The target is a bacterial clan AA aspartic protease, possibly a single domain of the full protein.

Target sequence: MILTGRIDEKNQLWVSMTVGGLHSKQTIEALIDTGFNGELLLPLQIAIPLGLQLAGAAPYRLADGSISQQMLFTANIGWGTTSRTATVNVVNSDTALIGGGLLHGYILLVDFQKKQLVIKEPGVDEPSPSQPPSKKSKSSTLKKKGGK

The starting design is a 93-residue minibinder: MLLEEVESEEAREVLKKLEEFMKKYGDDDDYFSNFPLLLPFLKEIEKLIKKFPKADKEEREQYRQQIRDLIENAKKMLELFEKLFEEAEEEER

This is the structural model for those sequences.
């Protein structure tokens, strides 16, 4: 999967995606925030009309060090050619965020000079081991040169 | 009465629980600053109610179902808040 985003004049990283619930589905632009370790964060005014299903609540530490109990919902999301469920933090904010939880397993490429933003799967066309490595074979001794 | 459109027993029950919650914790703005979602749910219900006069029969049924879903989420959210407060009080003992 390859997904192209955009870098704006303030060097913020934006990706277009869909979010759906029981009532409706909407295309949104979300800001990539690698400092957010959840999957997706939505502003109230976007999330509530979708009809998302409540999944629970969890504490999240904010940038100022305070703890916020945030409501978690389940949504159906689409980005690139991928469709999956995701956990959504719903908060009183202005901007939707894509966090590390949703970026996990992808390569994020950012070129601020060329204004290029790409999210892709690692090695989709590369040969993979037929078996899982027995241990962190790729990082077992750090980046030891492949004298392997 | 003005409230017969709000006569849905479930919507009224949610409003009563919200009022009780505000009485118990309303002087502690820190709790509400951490859980700001309930009023937006009620405002969305109000928006749907305002669409009723211009809606046809099928649209009214759709809006009624959406209102029920919003009420159910609000009720579950209040129950979750109550459980979180109970657990916090028990851990402080």
């Amino acid at each position: 999967m390859i997904l192209t985003g955009r870098i704006d004049e303030k060097n913020q990283l934006w990706v277009s995606m869909t979010v759906g619930g029981l009532h409706s589905k909407q295309t949104i632009e979300a800001l990539i925030d690698t400092g957010f370790n959840g999957e997706l964060l939505l502003p109230l005014q976007i999330a509530i009309p979708l009809g998302l299903q409540l999944a629970g609540a969890a504490p999240y530490r904010l940038a100022d060090g305070s703890i916020s109990q945030q409501m978690l919902f389940t949504a159906n999301i689409g980005w690139g050619t991928t469709s999956r469920t995701a956990t959504v933090n719903v908060v009183n904010s202005d901007t939707a965020l894509i966090g590390g939880g949703l970026l996990h397993g992808y390569i994020l490429l950012v070129d601020f000079q060329k204004k290029q933003l790409v999210i892709k799967e690692p090695g989709v066309d590369e040969p993979s081991p037929s078996q899982p490595p027995s241990k962190k074979s790729k990082s077992s001794t750090l980046k030891k040169k492949g004298g392997k | 009465m003005l409230l017969e459109e709000v006569e849905s027993e479930e919507a009224r029950e949610v409003l009563k629980k919200l009022e009780e919650f505000m009485k118990k914790y309303g002087d502690d703005d820190d709790y509400f600053s951490n859980f700001p979602l309930l009023l937006p749910f009620l405002k969305e219900i109000e928006k749907l109610i305002k669409k009723f006069p211009k809606a046809d029969k099928e649209e009214r049924e759709q809006y009624r179902q959406q209102i029920r879903d919003l009420i159910e989420n609000a009720k579950k959210m209040l129950e979750l808040f109550e459980k979180l407060f109970e657990e916090a009080e028990e851990e402080e003992r």

The site combines a hydrophobic patch (helical Leu44, Ile48 and Pro49, with strand residues Met71, Phe73 and Val90), the stretch from Leu52 to Ala57, and a loop carrying His23. The binder meets it with helices 2 and 3. All structures and binding effects described here come from computation, not experiment. Mutations are always in the binder.

## Step 1

Asp30Asn changes a loop residue with no stable contact. In helix 2, Leu37Ile replaces a leucine against target Leu44, Met71, Phe73 and Val90, and Phe41Arg a ring against Ile48 and Phe73. Predicted affinity decreases sharply, and no reliable complex emerges. A charge beside the hydrophobic patch is a plausible cause.

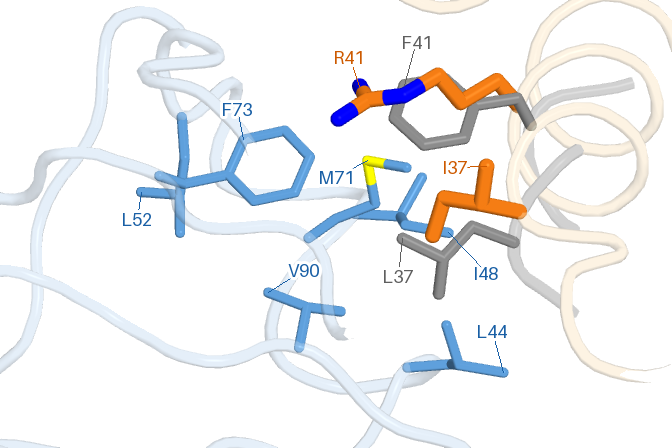
Leu37Ile and Phe41Arg overlaid on the earlier pose near target Leu44, Ile48 and Phe73, with old side chains gray, new ones orange and target residues blue. Only one of the repeated predictions is pictured each time, with dashes for its possible hydrogen bonds; the text goes by what most predictions agree on, which may be fewer bonds.

## Step 2

Pro36Val, Glu44Asp and Asp69Tyr alter a proline grazing target Leu44 and Asn92, a glutamate against Ile48 and Pro49, and an aspartate hydrogen-bonded to His23. Computed binding goes down. The binder's placement is uncertain, but shorter reach or a lost hydrogen bond could contribute.

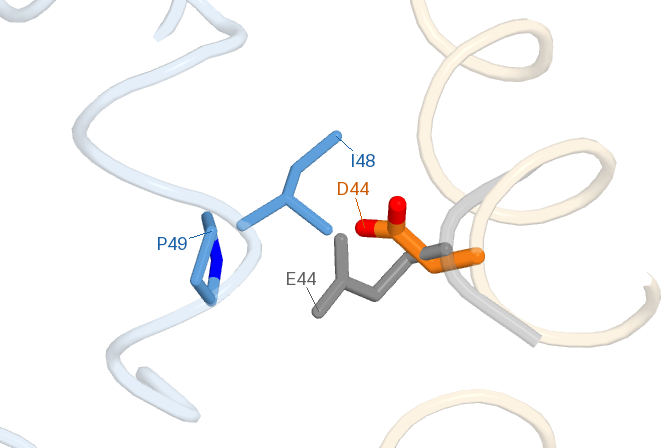
Glu44Asp overlaid on the earlier pose, beside target Ile48 and Pro49.

## Step 3

Pro36Val returns with Leu70Met and Leu80Phe in helix 3, where Leu70 brushes target Ile48 and Leu80 rests on Gly56 and Ala57. The set is computed to be strongly unfavorable and cannot be placed reliably. A rigid ring may fit poorly so near the target's backbone.

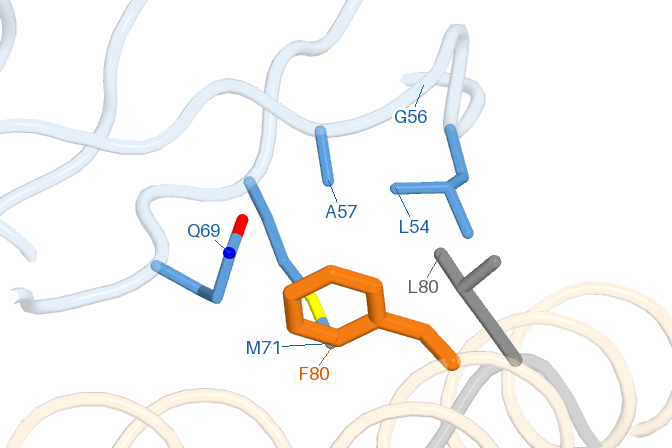
Leu80Phe beside target Gly56, Ala57 and Met71.

## Step 4

Leu37Tyr, Asn73Phe and Leu80Trp put aromatics in place of the leucine on the hydrophobic patch, an asparagine hydrogen-bonded to target Leu52's backbone, and the leucine over Gly56. By the model, this variant is far less likely to bind. Its contacts are unresolved, though crowding is possible and phenylalanine cannot keep that hydrogen bond.

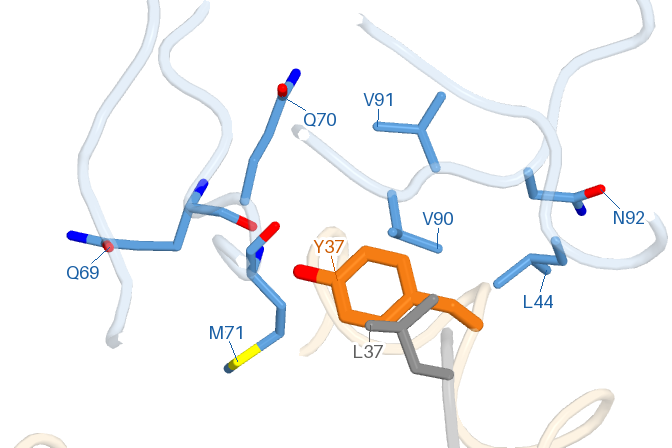
Leu37Tyr overlaid on the earlier pose, among target Leu44, Met71 and Val90.

## Step 5

Phe35Tyr, Asn73Ser and Phe81Leu change the partners of target Gln69, the Leu52 backbone and Met71, respectively. They are predicted to weaken binding greatly, leaving no trustworthy pose. Serine may be too short to reach the backbone.

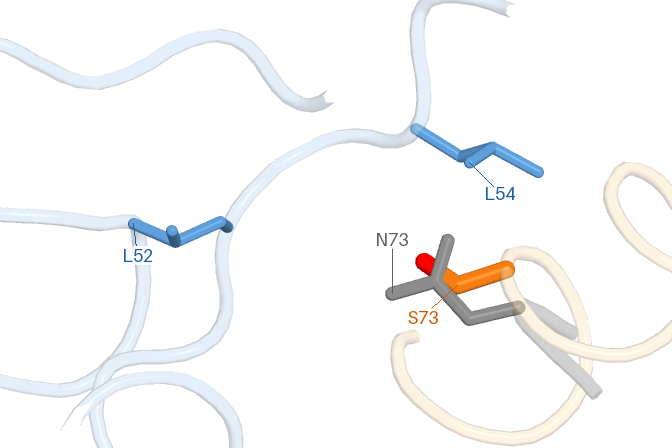
Asn73Ser near target Leu52 and Leu54.

## Step 6

Phe35Leu and Phe81Glu remove the rings on target Gln69 and Met71, while Leu80Val shortens the side chain over Gly56 and Ala57. Predicted affinity decreases. No clear arrangement results, but glutamate would be a poor partner for nonpolar methionine.

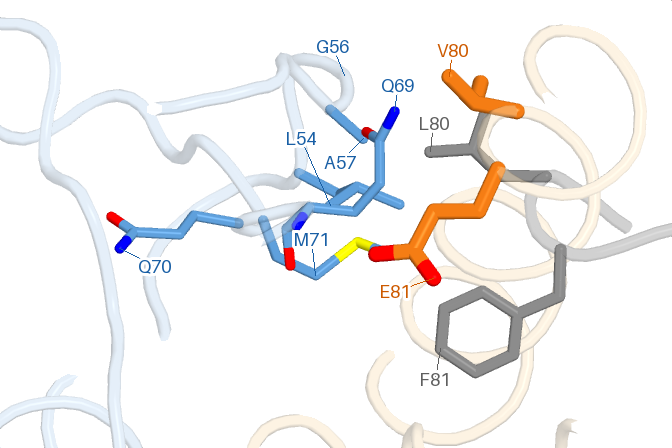
Leu80Val and Phe81Glu overlaid on the earlier pose, near target Gly56, Ala57 and Met71.

## Step 7

Pro40Phe replaces a helix 2 proline touching target Ile48, Asn73Leu the amide bonded to Leu52, and Leu80Asn the leucine over Ala57. Computed binding goes down steeply, with no dependable pose. Swapping polar and nonpolar character at binder positions 73 and 80 probably mismatches both.

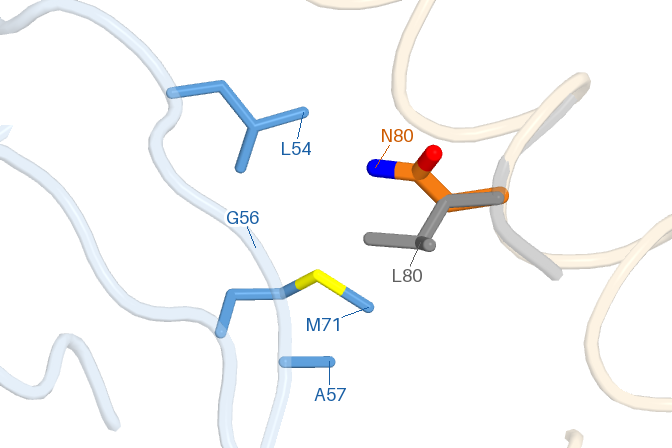
Leu80Asn overlaid on the earlier pose, beside target Gly56 and Ala57.

## Step 8

Phe35Leu, Leu37Val and Leu80Met alter the contacts with target Gln69, the hydrophobic patch, and Gly56 and Ala57. The combination is computed to be unfavorable. Its geometry is uncertain, though the smaller side chains at 35 and 37 may leave gaps.

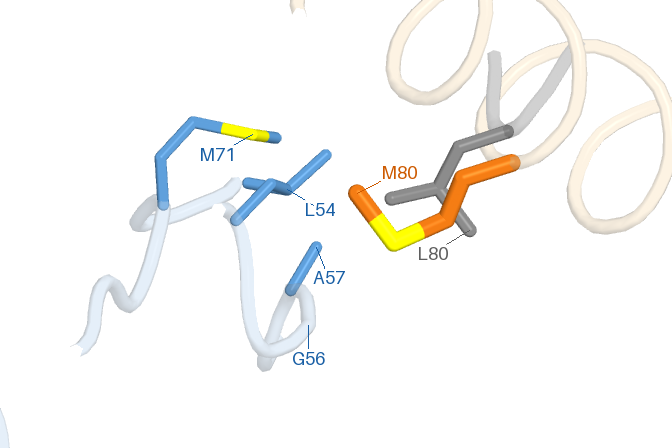
Leu80Met near target Leu54, Gly56 and Ala57.

## Step 9

Phe41Leu trims the residue against target Ile48 and Phe73, Asn73Asp charges the partner of Leu52, and Phe81Tyr adds a hydroxyl to the ring on Met71. The model finds this design less likely to bind and gives it no settled position. Aspartate normally cannot donate a hydrogen bond, which may matter here. The starting design remains the running best.

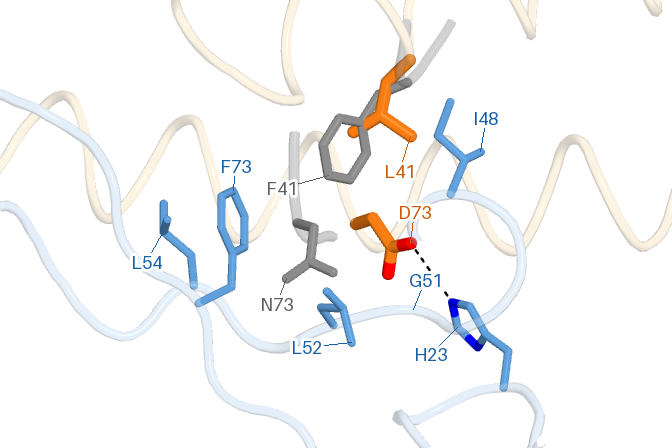
Asn73Asp and Phe41Leu with target Ile48, Leu52 and Phe73.

## Step 10

Asn34Asp changes a helix 2 residue skimming target Ile67, Ser68 and Gln69. Glu44Tyr replaces the glutamate on Ile48 and Pro49, and Asn73Gln lengthens the amide bonded to Leu52. Predicted affinity increases, and all three are carried forward.

Binder Tyr44 keeps the same partners, whose nonpolar surfaces probably suit a ring better than a carboxylate. Gln73 lies against target Gln53 and hydrogen-bonds to the Leu54 backbone, while Asp34 has no persistent contact. The gain cannot be assigned to one mutation.

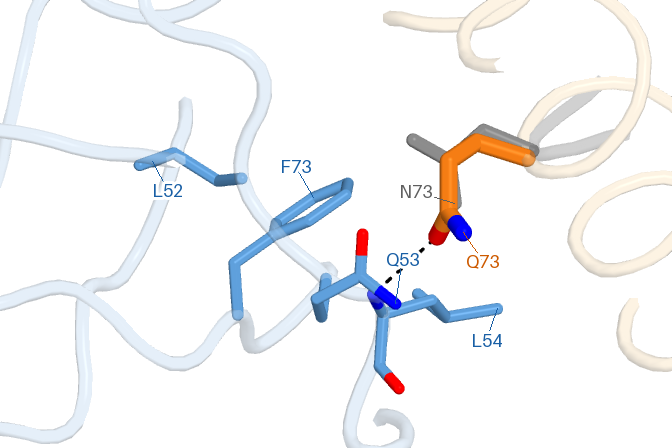
Asn73Gln beside target Leu52, Gln53 and Leu54.

## Step 11

Gln73Arg replaces the new partner of target Leu54, Phe81Thr the ring on Met71, and Leu84Lys a leucine just reaching Ala57 and Gln69. Against the new running best, this is computed to be highly unfavorable. The complex is poorly defined, but helix 3 plausibly loses both hydrogen-bond geometry and nonpolar packing.

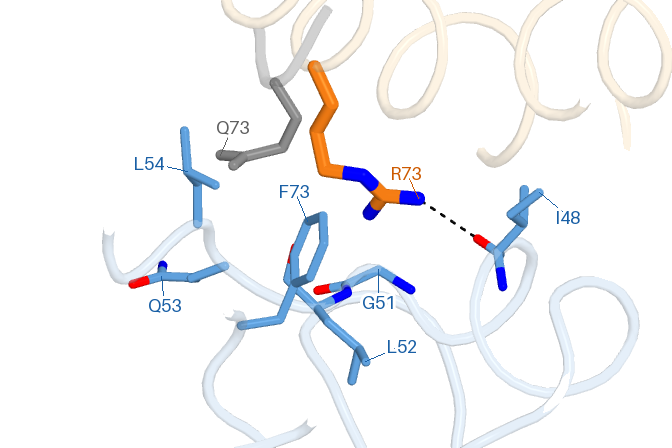
Gln73Arg near target Leu52, Gln53 and Leu54.

## Step 12

Met77Lys, Leu80Val and Phe81Lys change helix 3 residues that all touch target Met71. Met77 also meets target Leu54 and Phe73, and Leu80 meets Gly56 and Ala57. Computed binding goes down markedly, without a credible pose. The cost of burying lysines against a hydrophobic surface is a likely reason.

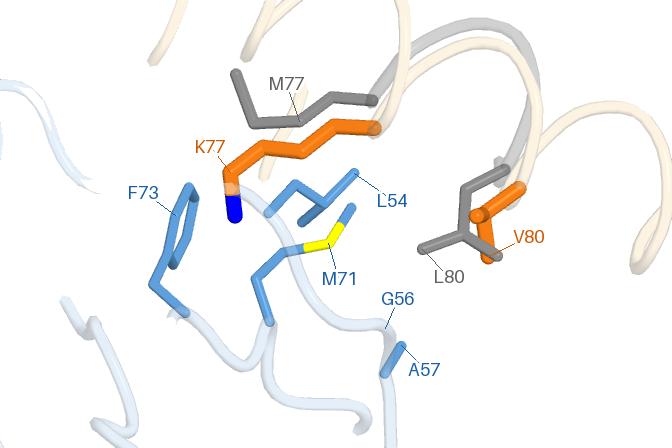
Met77Lys and Leu80Val overlaid on the earlier pose, near target Leu54, Met71 and Phe73.

## Step 13

Asp30Asn and Ser33Leu alter loop residues without lasting contacts, and Leu37Ile reshapes the leucine on the hydrophobic patch. Together they are predicted to strengthen binding, and the variant becomes the running best.

Ile37 keeps target Leu44, Phe73 and Val90 but trades Met71 for Ile48. Binder Leu80 also loses Met71, and neither loop residue engages, so the contacts do not readily explain the gain. Because Asp30Asn and Leu37Ile also appear in step 1, suspicion there falls on Phe41Arg.

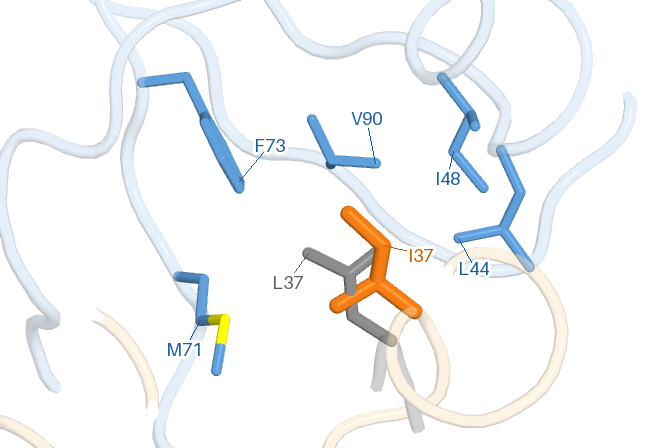
Leu37Ile among target Leu44, Ile48, Met71, Phe73 and Val90.

## Step 14

Phe35Thr removes a ring now lying along target Gln69, Gln70 and Met71. Glu72Val changes a residue with no regular partner, and Leu80Met one on Leu54, Gly56 and Ala57. Predicted affinity decreases greatly.

Thr35 and Val72 make no stable contact, whereas Met80 keeps leucine's partners and adds target Met71. Losing the ring is the likeliest cause, although it is not tested alone.

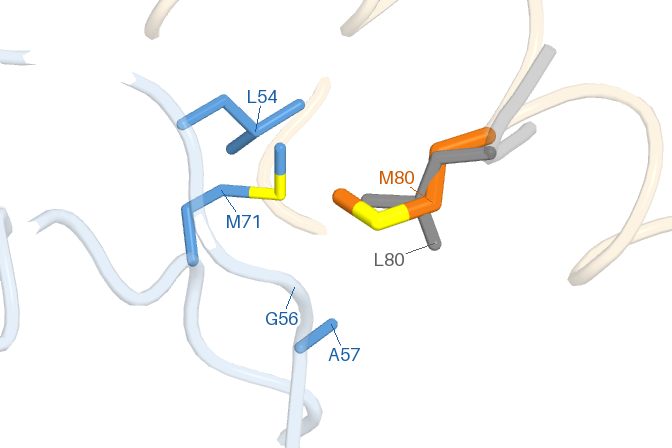
Leu80Met with target Leu54, Gly56, Ala57 and Met71.

## Step 15

Ile37Phe enlarges the residue on target Leu44, Ile48, Phe73 and Val90. Pro40Ala replaces a proline now only grazing Leu44 and Ile48, and Glu91Ala a helix 3 residue without a steady partner. Computed binding goes up, and all three join the running best.

Phe37 adds target Met71, probably filling the patch more completely. Ala40 still makes only glancing contact but may favor the helix. Elsewhere, binder Leu33 gains target Tyr60 and Ser68, Asp34 gains Gln70, and Leu80 loses Gly56.

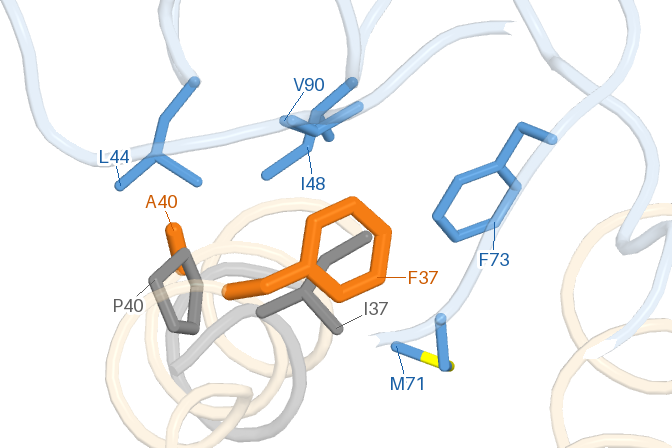
Ile37Phe and Pro40Ala near target Leu44, Ile48, Met71 and Phe73.

## Step 16

Phe37Ile takes the ring back off the patch, Phe41Arg replaces a residue now just brushing target Ile48, and Leu84Phe enlarges one on Gln69. By the model, the result is much less likely to bind, and it is not kept.

Ile37 loses target Ile48 and Met71, Arg41 hydrogen-bonds to the Leu52 backbone, and Phe84 adds Pro59. Other packing shifts both ways. The new contacts apparently cannot offset thinner coverage of the patch and a charge at its edge.

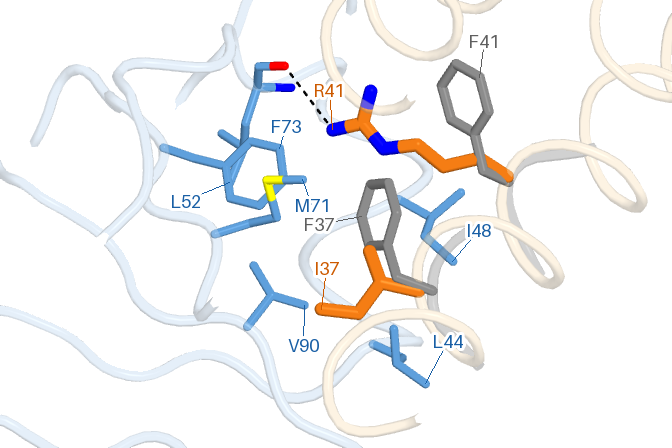
Phe37Ile and Phe41Arg with target Ile48, Leu52, Met71 and Phe73.

## The resulting design

The overall best comes from step 15, with predicted binding far stronger than the starting design's. It carries Asp30Asn, Ser33Leu, Asn34Asp, Leu37Phe, Pro40Ala, Glu44Tyr, Asn73Gln and Glu91Ala.

Final sequence: MLLEEVESEEAREVLKKLEEFMKKYGDDDNYFLDFPFLLAFLKYIEKLIKKFPKADKEEREQYRQQIRDLIEQAKKMLELFEKLFEEAEEAER

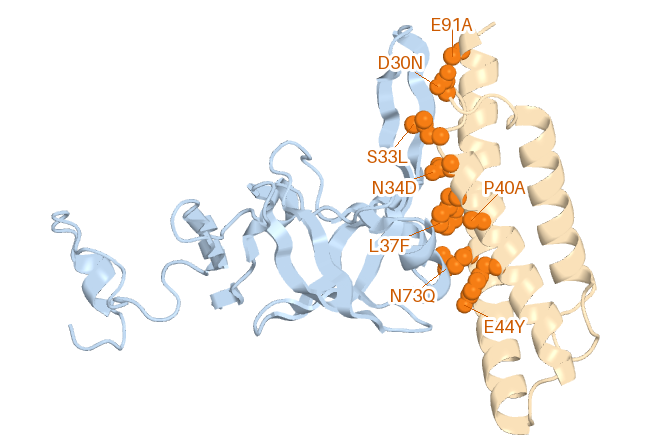
The final complex, with the target pale blue, the binder pale orange and side chains that differ from the start as orange spheres.

The predictions favor broad hydrophobic coverage, though every preference is inferred from grouped mutations. On binder helix 2, that means phenylalanine at 37 across target Leu44, Ile48, Met71, Phe73 and Val90, and tyrosine at 44 over Ile48 and Pro49. On helix 3, nonpolar Met77 and Phe81 cover target Met71, Leu80 fits against Leu54 and Ala57, and Leu84 meets Gln69. Binder Leu33 extends the packing to target Tyr60, Leu62 and Ser68.

Around this core, the favored design uses polar groups for hydrogen bonds: binder Gln73 to the target's Leu54 backbone, Asp34 to the Met71 backbone, Asp69 to His23, and the Tyr31 backbone to Ser68.

The predictions disfavor combinations that put charge at binder positions 41, 77 or 81, or anything tried other than an amide at 73. Every set replacing Leu80 or Phe35 also lowers computed binding, even though Phe35 is not among the final design's main contacts.